# Editing a minibinder against a Brevundimonas TonB domain

A tryptophan on a proline-rich loop marks the site studied here, on a TonB C-terminal domain-containing protein from Brevundimonas. The site also includes a strand and a short stretch of helix. All structures and binding effects described here were computed, not measured.

Target sequence: MLAMMLAAALVAQEPVQAPAPIWRSRPFPEFPAKALVDGVEAADVRLDCLLTTEGRFSDCRIETDSRPDYEFAKEALKATSGARAVPLQEDGVAVPGRVSVEIRFRLG

Starting binder, 64 residues: MSKEEKIEELLKFAERLAKIFASGNFFWEIDSAITQEERQEQYIKTKRRGIRELEKKLKEILKQ

Here is the predicted structure of the unmutated complex.
Amino acid sequence: MLAMMLAAALVAQEPVQAPAPIWRSRPFPEFPAKALVDGVEAADVRLDCLLTTEGRFSDCRIETDSRPDYEFAKEALKATSGARAVPLQEDGVAVPGRVSVEIRFRLG
Amino acid sequence: MSKEEKIEELLKFAERLAKIFASGNFFWEIDSAITQEERQEQYIKTKRRGIRELEKKLKEILKQ
């Protein structure tokens, strides 16, 4: 019983990924030039960004990047500047908060 | 790198781009299916960037 409660507590304390945004205008990244030239066909990037009360993205941080040796994260970050989402709500009032943005790059 | 080696790299890159563009793949997706218009725009942007890189390689060869 004690061991099960401790295991549950450890699982419950795992970092919680911020929610995904509800998009008004999706980010529109380009495929990185170096990856095209070198034949890298896939990557996954996850960003953690502050979503403002105006629906804009700021203070974006790279959470995961499957190909950090290429510029997928750079292209993902660039794309957030034009993206827009529905602001987070707390009791019907727009509030700022962290959101998780996952972008999958694929060729072929 | 010799001029001949640069030409071989250019041809290999051009062949790879041709295969990619013939496949009609999409390059970007977040949480839900993108529209056909969005997919086409991604394809056009990737094609344009690829052609620009081909031009750079060709210019390097022509400088020799």
């Amino acid at each position: 019983m004690l061991a099960m409660m401790l295991a549950a507590a450890l699982v419950a304390q795992e970092p919680v990924q911020a929610p995904a945004p509800i998009w008004r205008s999706r980010p529109f990244p380009e495929f990185p030039a170096k990856a095209l030239v070198d034949g890298v066909e896939a990557a996954d990037v996850r960003l953690d960004c502050l979503l403002t009360t105006e629906g804009r993205f700021s203070d974006c941080r790279i959470e995961t990047d499957s190909r950090p040796d290429y510029e997928f994260a750079k292209e993902a970050l660039k794309a957030t500047s034009g993206a827009r989402a529905v602001p987070l709500q707390e009791d019907g009032v727009a509030v700022p908060g962290r959101v998780s943005v996952e972008i999958r790059f694929r060729l072929g | 790198m010799s001029k001949e080696e640069k030409i071989e790299e250019l041809l290999k890159f051009a062949e790879r781009l041709a295969k990619i563009f013939a496949s009609g793949n999409f390059f970007w997706e977040i949480d839900s299916a993108i529209t056909q218009e969005e997919r086409q725009e991604q394809y056009i942007k990737t094609k344009r960037r690829g052609i620009r890189e081909l031009e750079k390689k060709l210019k390097e060869i022509l400088k020799q």

The binder began with its first strand alongside the target's strand at R104 and its first two helices against the target's L36 and V37. Each variant was made from the running best and compared with it.

## F13->I and E38->Q

The binder's F13, in helix 1, rested on the target's L36 and V37. Its E38, in helix 2, formed a salt bridge with the target's R26 and touched F28. Together, F13->I and E38->Q were predicted to impair binding, and the start remained the running best. No reliable pose emerged, so a smaller hydrophobic side chain and a lost charge were both possible causes.

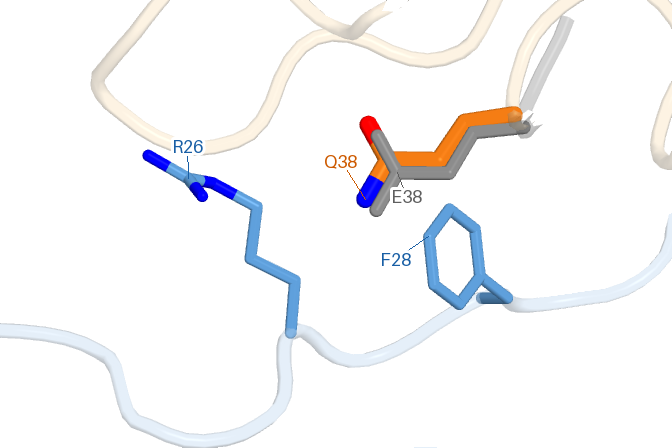
E38->Q near the target's R26 and F28, with the old side chain gray, the new one orange and target residues blue. Dashes in these pictures mark polar contacts in a single prediction; the discussion ignores those that don't recur across predictions.

## F26->Y and D31->M

F26, on the binder's first strand, grazed the target's R106 and L107, while the binder's loop residue D31 grazed the target's A20 and W23. Computed binding went down with F26->Y and D31->M, which were dropped. The complex could not be modelled with confidence, and such faint original contacts did not explain the loss.

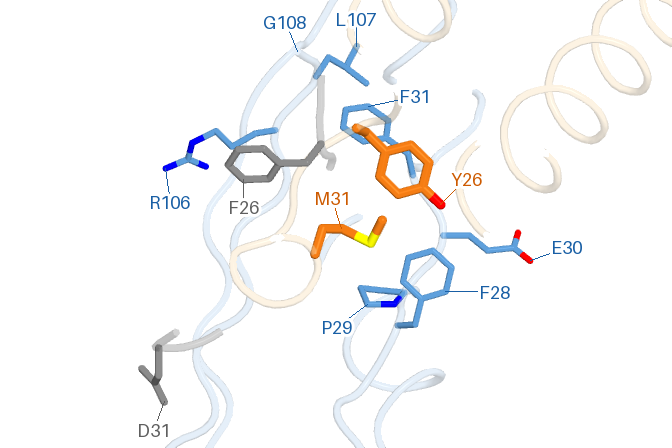
F26->Y and D31->M, with the target's F28 to F31 and R106 to G108.

## S32->W and E53->W

The binder's loop residue S32 hydrogen-bonded to the target's R26, and its E53, in helix 2, lay against the target's A33 and V37. Making both tryptophan was predicted to impair binding, and neither edit was kept. There was no dependable pose to inspect, though one or both large rings may have been hard to accommodate.

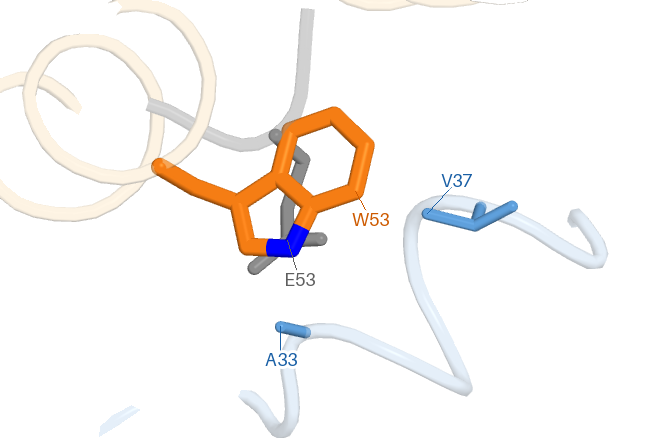
E53->W beside the target's A33 and V37.

## F26->Q and A33->Y

Like F26 at the target's R106 and L107, the binder's loop residue A33 made only glancing contact, in its case with the target's R26. F26->Q with A33->Y left computed binding about level, so the start stood. The glutamine found no steady partner, and the tyrosine hydrogen-bonded to the target's R26 through its backbone. The F26 ring appeared to contribute little.

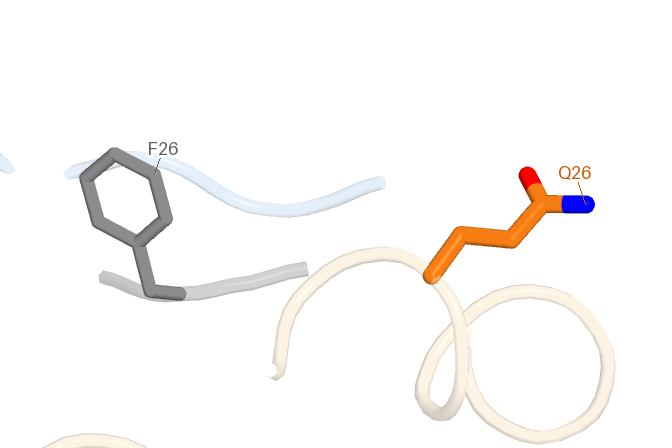
F26->Q, with the old binder laid onto the new pose and no target residue near enough to draw.

## E29->Y and I34->P

The binder's E29 paired backbone to backbone with the target's R104, whereas its loop residue I34 had no steady contact. With E29->Y and I34->P, computed binding went up sharply, and this variant became the running best.

The binder's Y29 kept the pairing and also lay against the target's R104 and R106, whose long, flat-ended side chains suit an aromatic ring. P34 only brushed the target's R26, but the binder's D31 gained a hydrogen bond to the target's W23, and its S32 a backbone bond to R26. The proline may have steadied this loop, although the two edits were never separated.

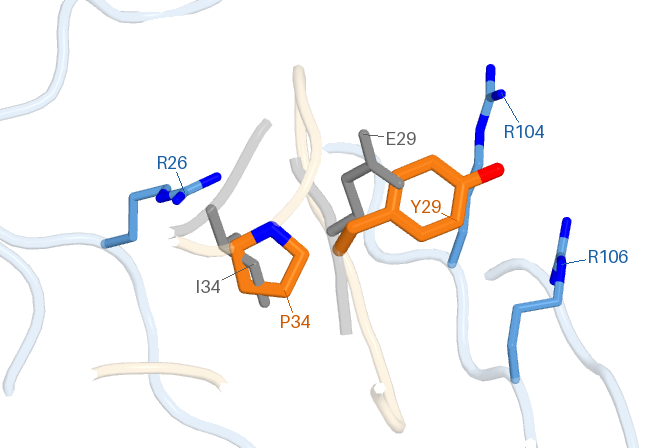
E29->Y and I34->P with the target's R26, R104 and R106.

## K45->R and R49->I

In helix 2, the binder's K45 touched the target's F28 and E30. Its R49 lay on the target's E30, A33 and L36, formed salt bridges with E30 and E75, and hydrogen-bonded to the F31 backbone, but also sat near the like-charged K78. K45->R and R49->I were predicted to improve binding and were carried forward.

R45 kept the lysine's contacts. I49 retained the packing while shedding both the polar bonds and the repulsion, and the binder's W28 lost contact with the target's P27. A compact hydrophobic residue plausibly suited the target's A33 and L36 better than a charged one.

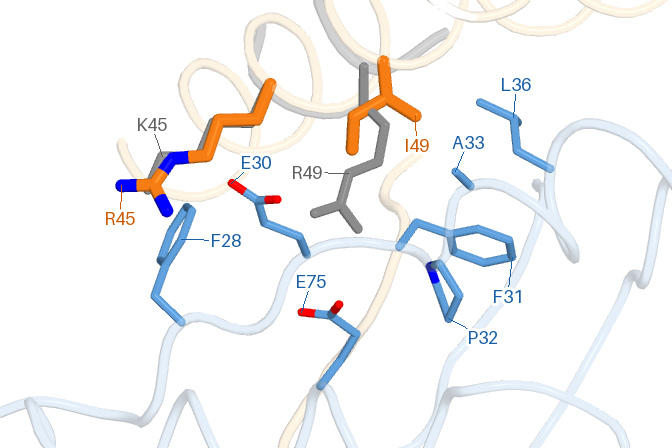
R49->I and K45->R with the target's F28, E30, A33, L36 and E75.

## W28->I and E41->R

The binder's strand residue W28 contacted the target's F28, P29 and F105 and hydrogen-bonded to the P29 backbone. Its E41, in helix 2, touched the target's F28. Computed binding rose with W28->I and E41->R, giving a new running best.

I28 still reached the target's P29 and F105, and R41 its F28. The binder's N25 gained backbone pairing with the target's G108, and its F26 settled on the target's F31 and L107, while its F27 and E38 lost some packing. The smaller, strand-favoring isoleucine may have let the strand seat more closely, but the arginine could have contributed too.

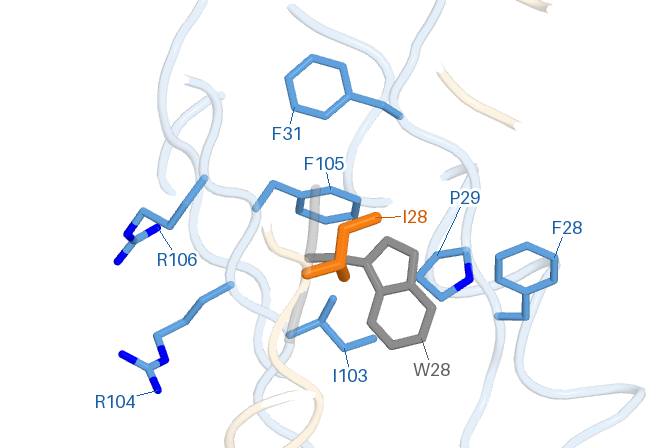
W28->I among the target's F28, P29, F31 and I103 to R106.

## E38->T and R45->K

The binder's E38 formed a salt bridge with the target's R26, and its R45 now formed one with the target's E30 while also touching F28. E38->T with R45->K was predicted to impair binding severely and was discarded. No trustworthy pose remained. Lysine had occupied position 45 in earlier designs, and both variants lacking E38 lost their pose, so suspicion fell mainly on the missing acid.

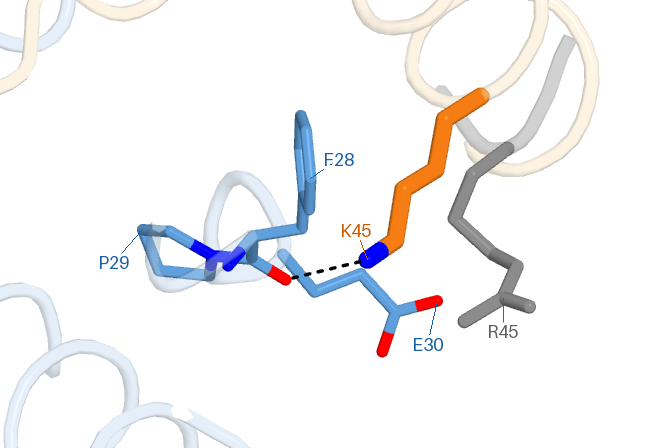
R45->K near the target's F28, P29 and E30.

## L17->T and I49->L

The binder's L17, in helix 1, touched the target's L36, as did its I49, which also reached the target's E30 and A33. Computed binding fell with L17->T and I49->L, and the running best held. The short, polar threonine lost contact, and both L49 and the binder's R45 stopped packing against the target's E30. Thinner coverage of the target's L36 and E30 was the likely cost.

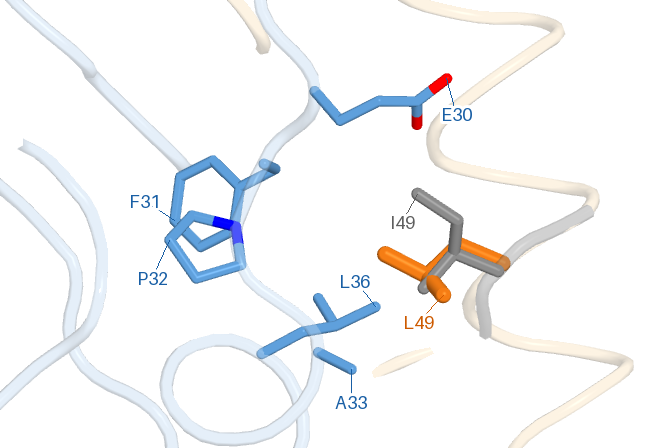
I49->L with the target's E30 to A33 and L36.

## F26->L and E53->L

The binder's F26 lay on the target's F31 and L107, and its E53 on the target's A33 and V37. Leucine at both positions made little difference to computed binding and was not adopted. L26 kept both partners, while L53 touched only the target's A33. The binder's Q42 and R45 gained hydrogen bonds to the target backbone, perhaps offsetting the loss of R45's salt bridge and of I49's contact with the target's A33.

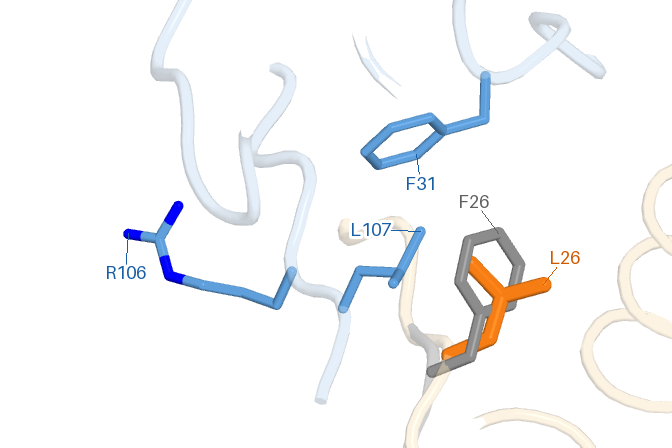
F26->L beside the target's F31, R106 and L107.

## L17->M and E53->Q

L17->M changed the binder residue resting on the target's L36, and E53->Q the one over the target's A33 and V37. Predicted binding was essentially unchanged, as was the running best. Both new residues preserved the old contacts, suggesting that position 17 accepted another long hydrophobic chain and that position 53 needed no charge.

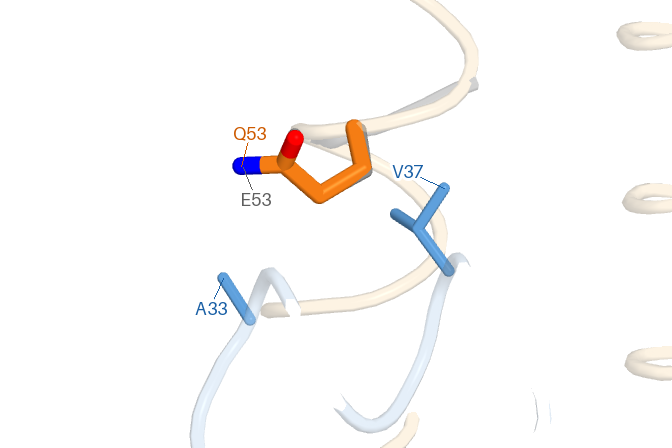
E53->Q against the target's A33 and V37.

## F13->M and I30->F

The binder's F13 covered the target's L36 and V37. Its strand residue I30 nestled among the target's W23, R26, P27, P29 and I103, with a backbone hydrogen bond to R26. F13->M and I30->F sent computed binding steeply down and were rejected.

M13 touched only the target's V37. F30 lost the target's W23 and P29, and its backbone bonded to R104 instead of R26. The binder's D31 also lost its bonds to the target's W23 and E102. The ring was probably too large for this pocket, though the methionine may have added to the damage.

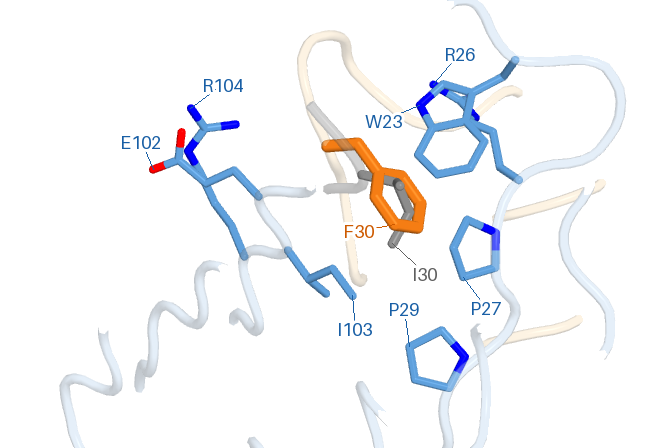
I30->F among the target's W23, R26, P27, P29 and E102 to R104.

## N25->H and S32->Y

The binder's loop residue N25 paired with the target's G108, and its S32 bonded to the target's R26 through both backbone and side chain. N25->H with S32->Y was predicted to bind about as well and was not retained. The backbone bonds survived. Y32 traded the serine's side-chain bond for packing on the target's W23 and R26, apparently an even exchange, while the binder's I30 lost the target's P29.

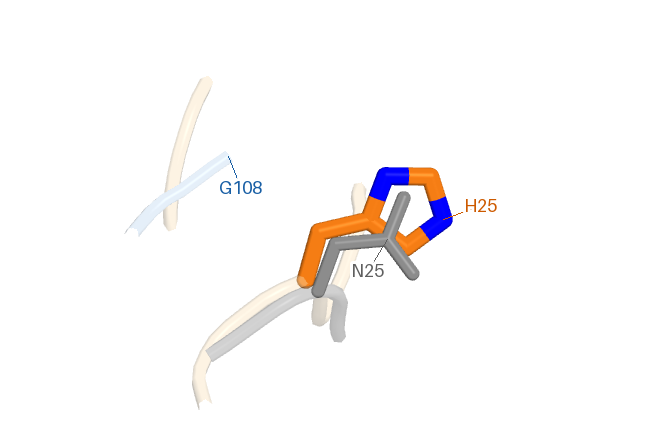
N25->H next to the target's G108.

## F26->V and F27->A

On the binder's strand, F26 touched the target's F31 and L107, and F27 paired through its backbone with the target's R106. F26->V and F27->A were predicted to improve binding, and the variant became the running best. V26 kept only the target's L107, and A27 kept the pairing. No new contact explained the gain, although neither ring was evidently needed.

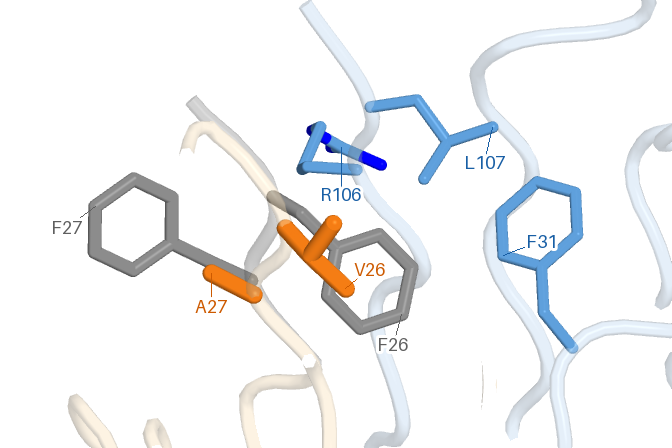
F26->V and F27->A with the target's F31, R106 and L107.

## I30->V and D31->N

The binder's I30 filled the pocket beside the target's W23, while its D31 hydrogen-bonded to that tryptophan and to the target's E102 backbone. After I30->V and D31->N, computed binding stayed about the same, and the running best remained. V30 kept all its partners except the target's P29. N31 retained the W23 bond and E102 pairing, and bonded to the target's S100 backbone. Similar shapes probably made both edits tolerable.

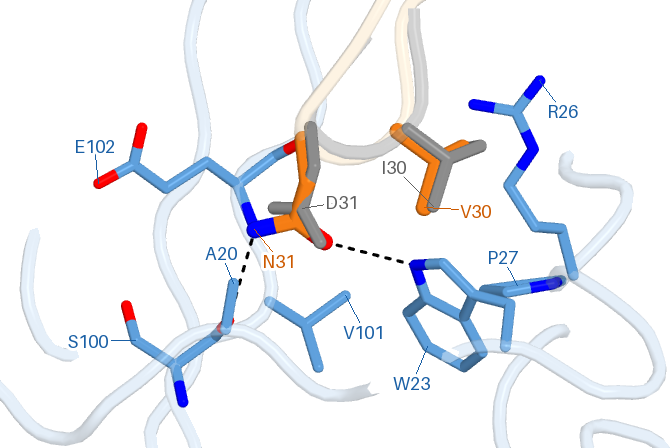
I30->V and D31->N with the target's A20, W23, R26, P27 and S100 to E102.

## K6->M and D31->N

The binder's K6, in helix 1, had no steady contact, and its D31 bonded to the target's W23 and E102. K6->M with D31->N had no clear effect on predicted binding and was set aside. M6 stayed out of the interface, while N31 bonded as in the previous variant and also touched the target's A20. Hydrogen bonding seemed to matter more than charge at position 31.

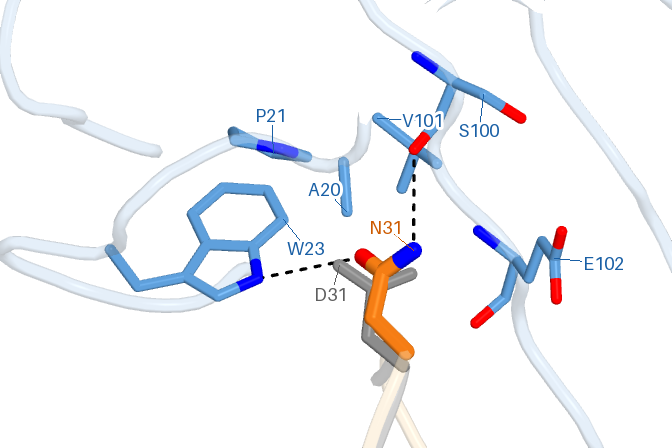
D31->N with the target's A20, P21, W23 and S100 to E102.

## I30->S and T46->M

I30->S altered the binder residue in the target's W23 pocket, and T46->M a helix 2 residue touching the target's L36. Computed binding dropped heavily, so neither was kept. M46 reached further, adding the target's F31 and L107, but S30 contacted only W23. The binder's D31 lost its bond to the target's W23 and its pairing with E102, and its Y29 left the target's R106. An underfilled pocket was the likeliest cause.

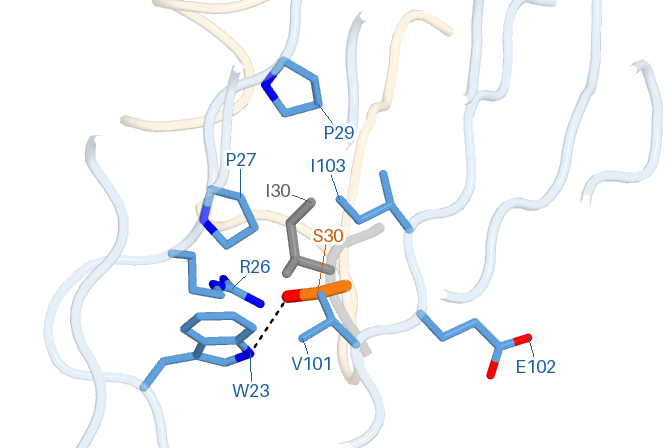
I30->S among the target's W23, R26, P27, P29 and V101 to I103.

## V26->K and I30->K

The binder's V26 rested on the target's L107, and its I30 in the pocket lined by the target's W23 and I103. Lysine at both positions was predicted to impair binding greatly, and the running best stood. Neither lysine made steady contact, and the binder's N25 and A27 lost their pairing with the target's G108 and R106. Placing charges against hydrophobic surfaces probably dislodged the strand.

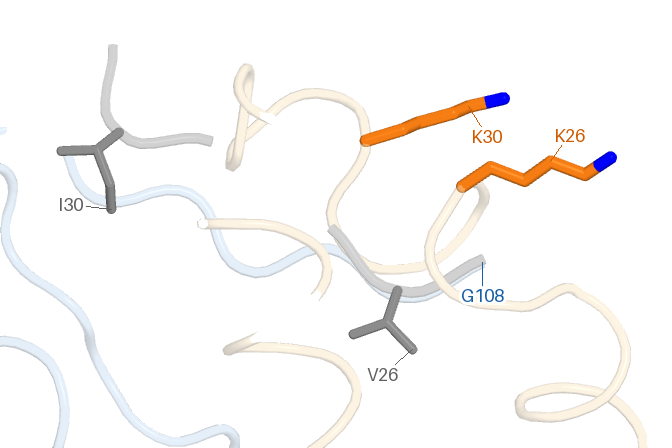
I30->K and V26->K, with the old binder laid onto the new pose and the target's G108 drawn.

## The final design

The best design overall carried F26->V, F27->A, W28->I, E29->Y, I34->P, E41->R, K45->R and R49->I. It was predicted to bind far better than the start, with a confidently modelled interface.

Final sequence: MSKEEKIEELLKFAERLAKIFASGNVAIYIDSAPTQEERQRQYIRTKRIGIRELEKKLKEILKQ

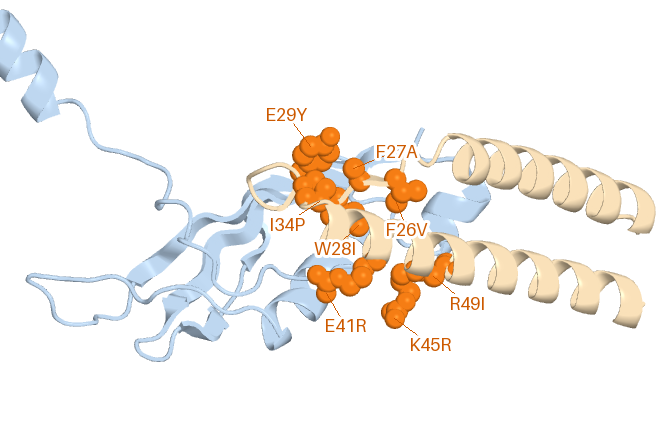
The final complex, with the target pale blue, the binder pale orange and side chains that differ from the start as orange spheres.

## What this target wants from a binder

The predictions favored a binder strand paired with the target's backbone from E102 to G108. Binder position 30 appeared central, taking isoleucine or valine in the pocket formed by the target's W23, P27 and I103. Compact residues suited binder positions 26 to 28, tyrosine at 29 covered the target's R104 and R106, and aspartate or asparagine at 31 bonded to the target's W23. Proline at 34 accompanied the largest predicted gain.

On the binder's helices, the predictions favored hydrophobic residues at 13, 17 and 49 over the target's L36 and the nearby A33 and V37, glutamate at 38 facing the target's R26, and arginines at 41 and 45 by the target's F28 and E30. Binder positions 25, 32 and 53 tolerated some variety. The changes to avoid were a bulky, small polar or charged residue at 30, loss of the acid at 38, and probably a short polar residue at 17. Because edits came in pairs, each of these preferences remains an inference.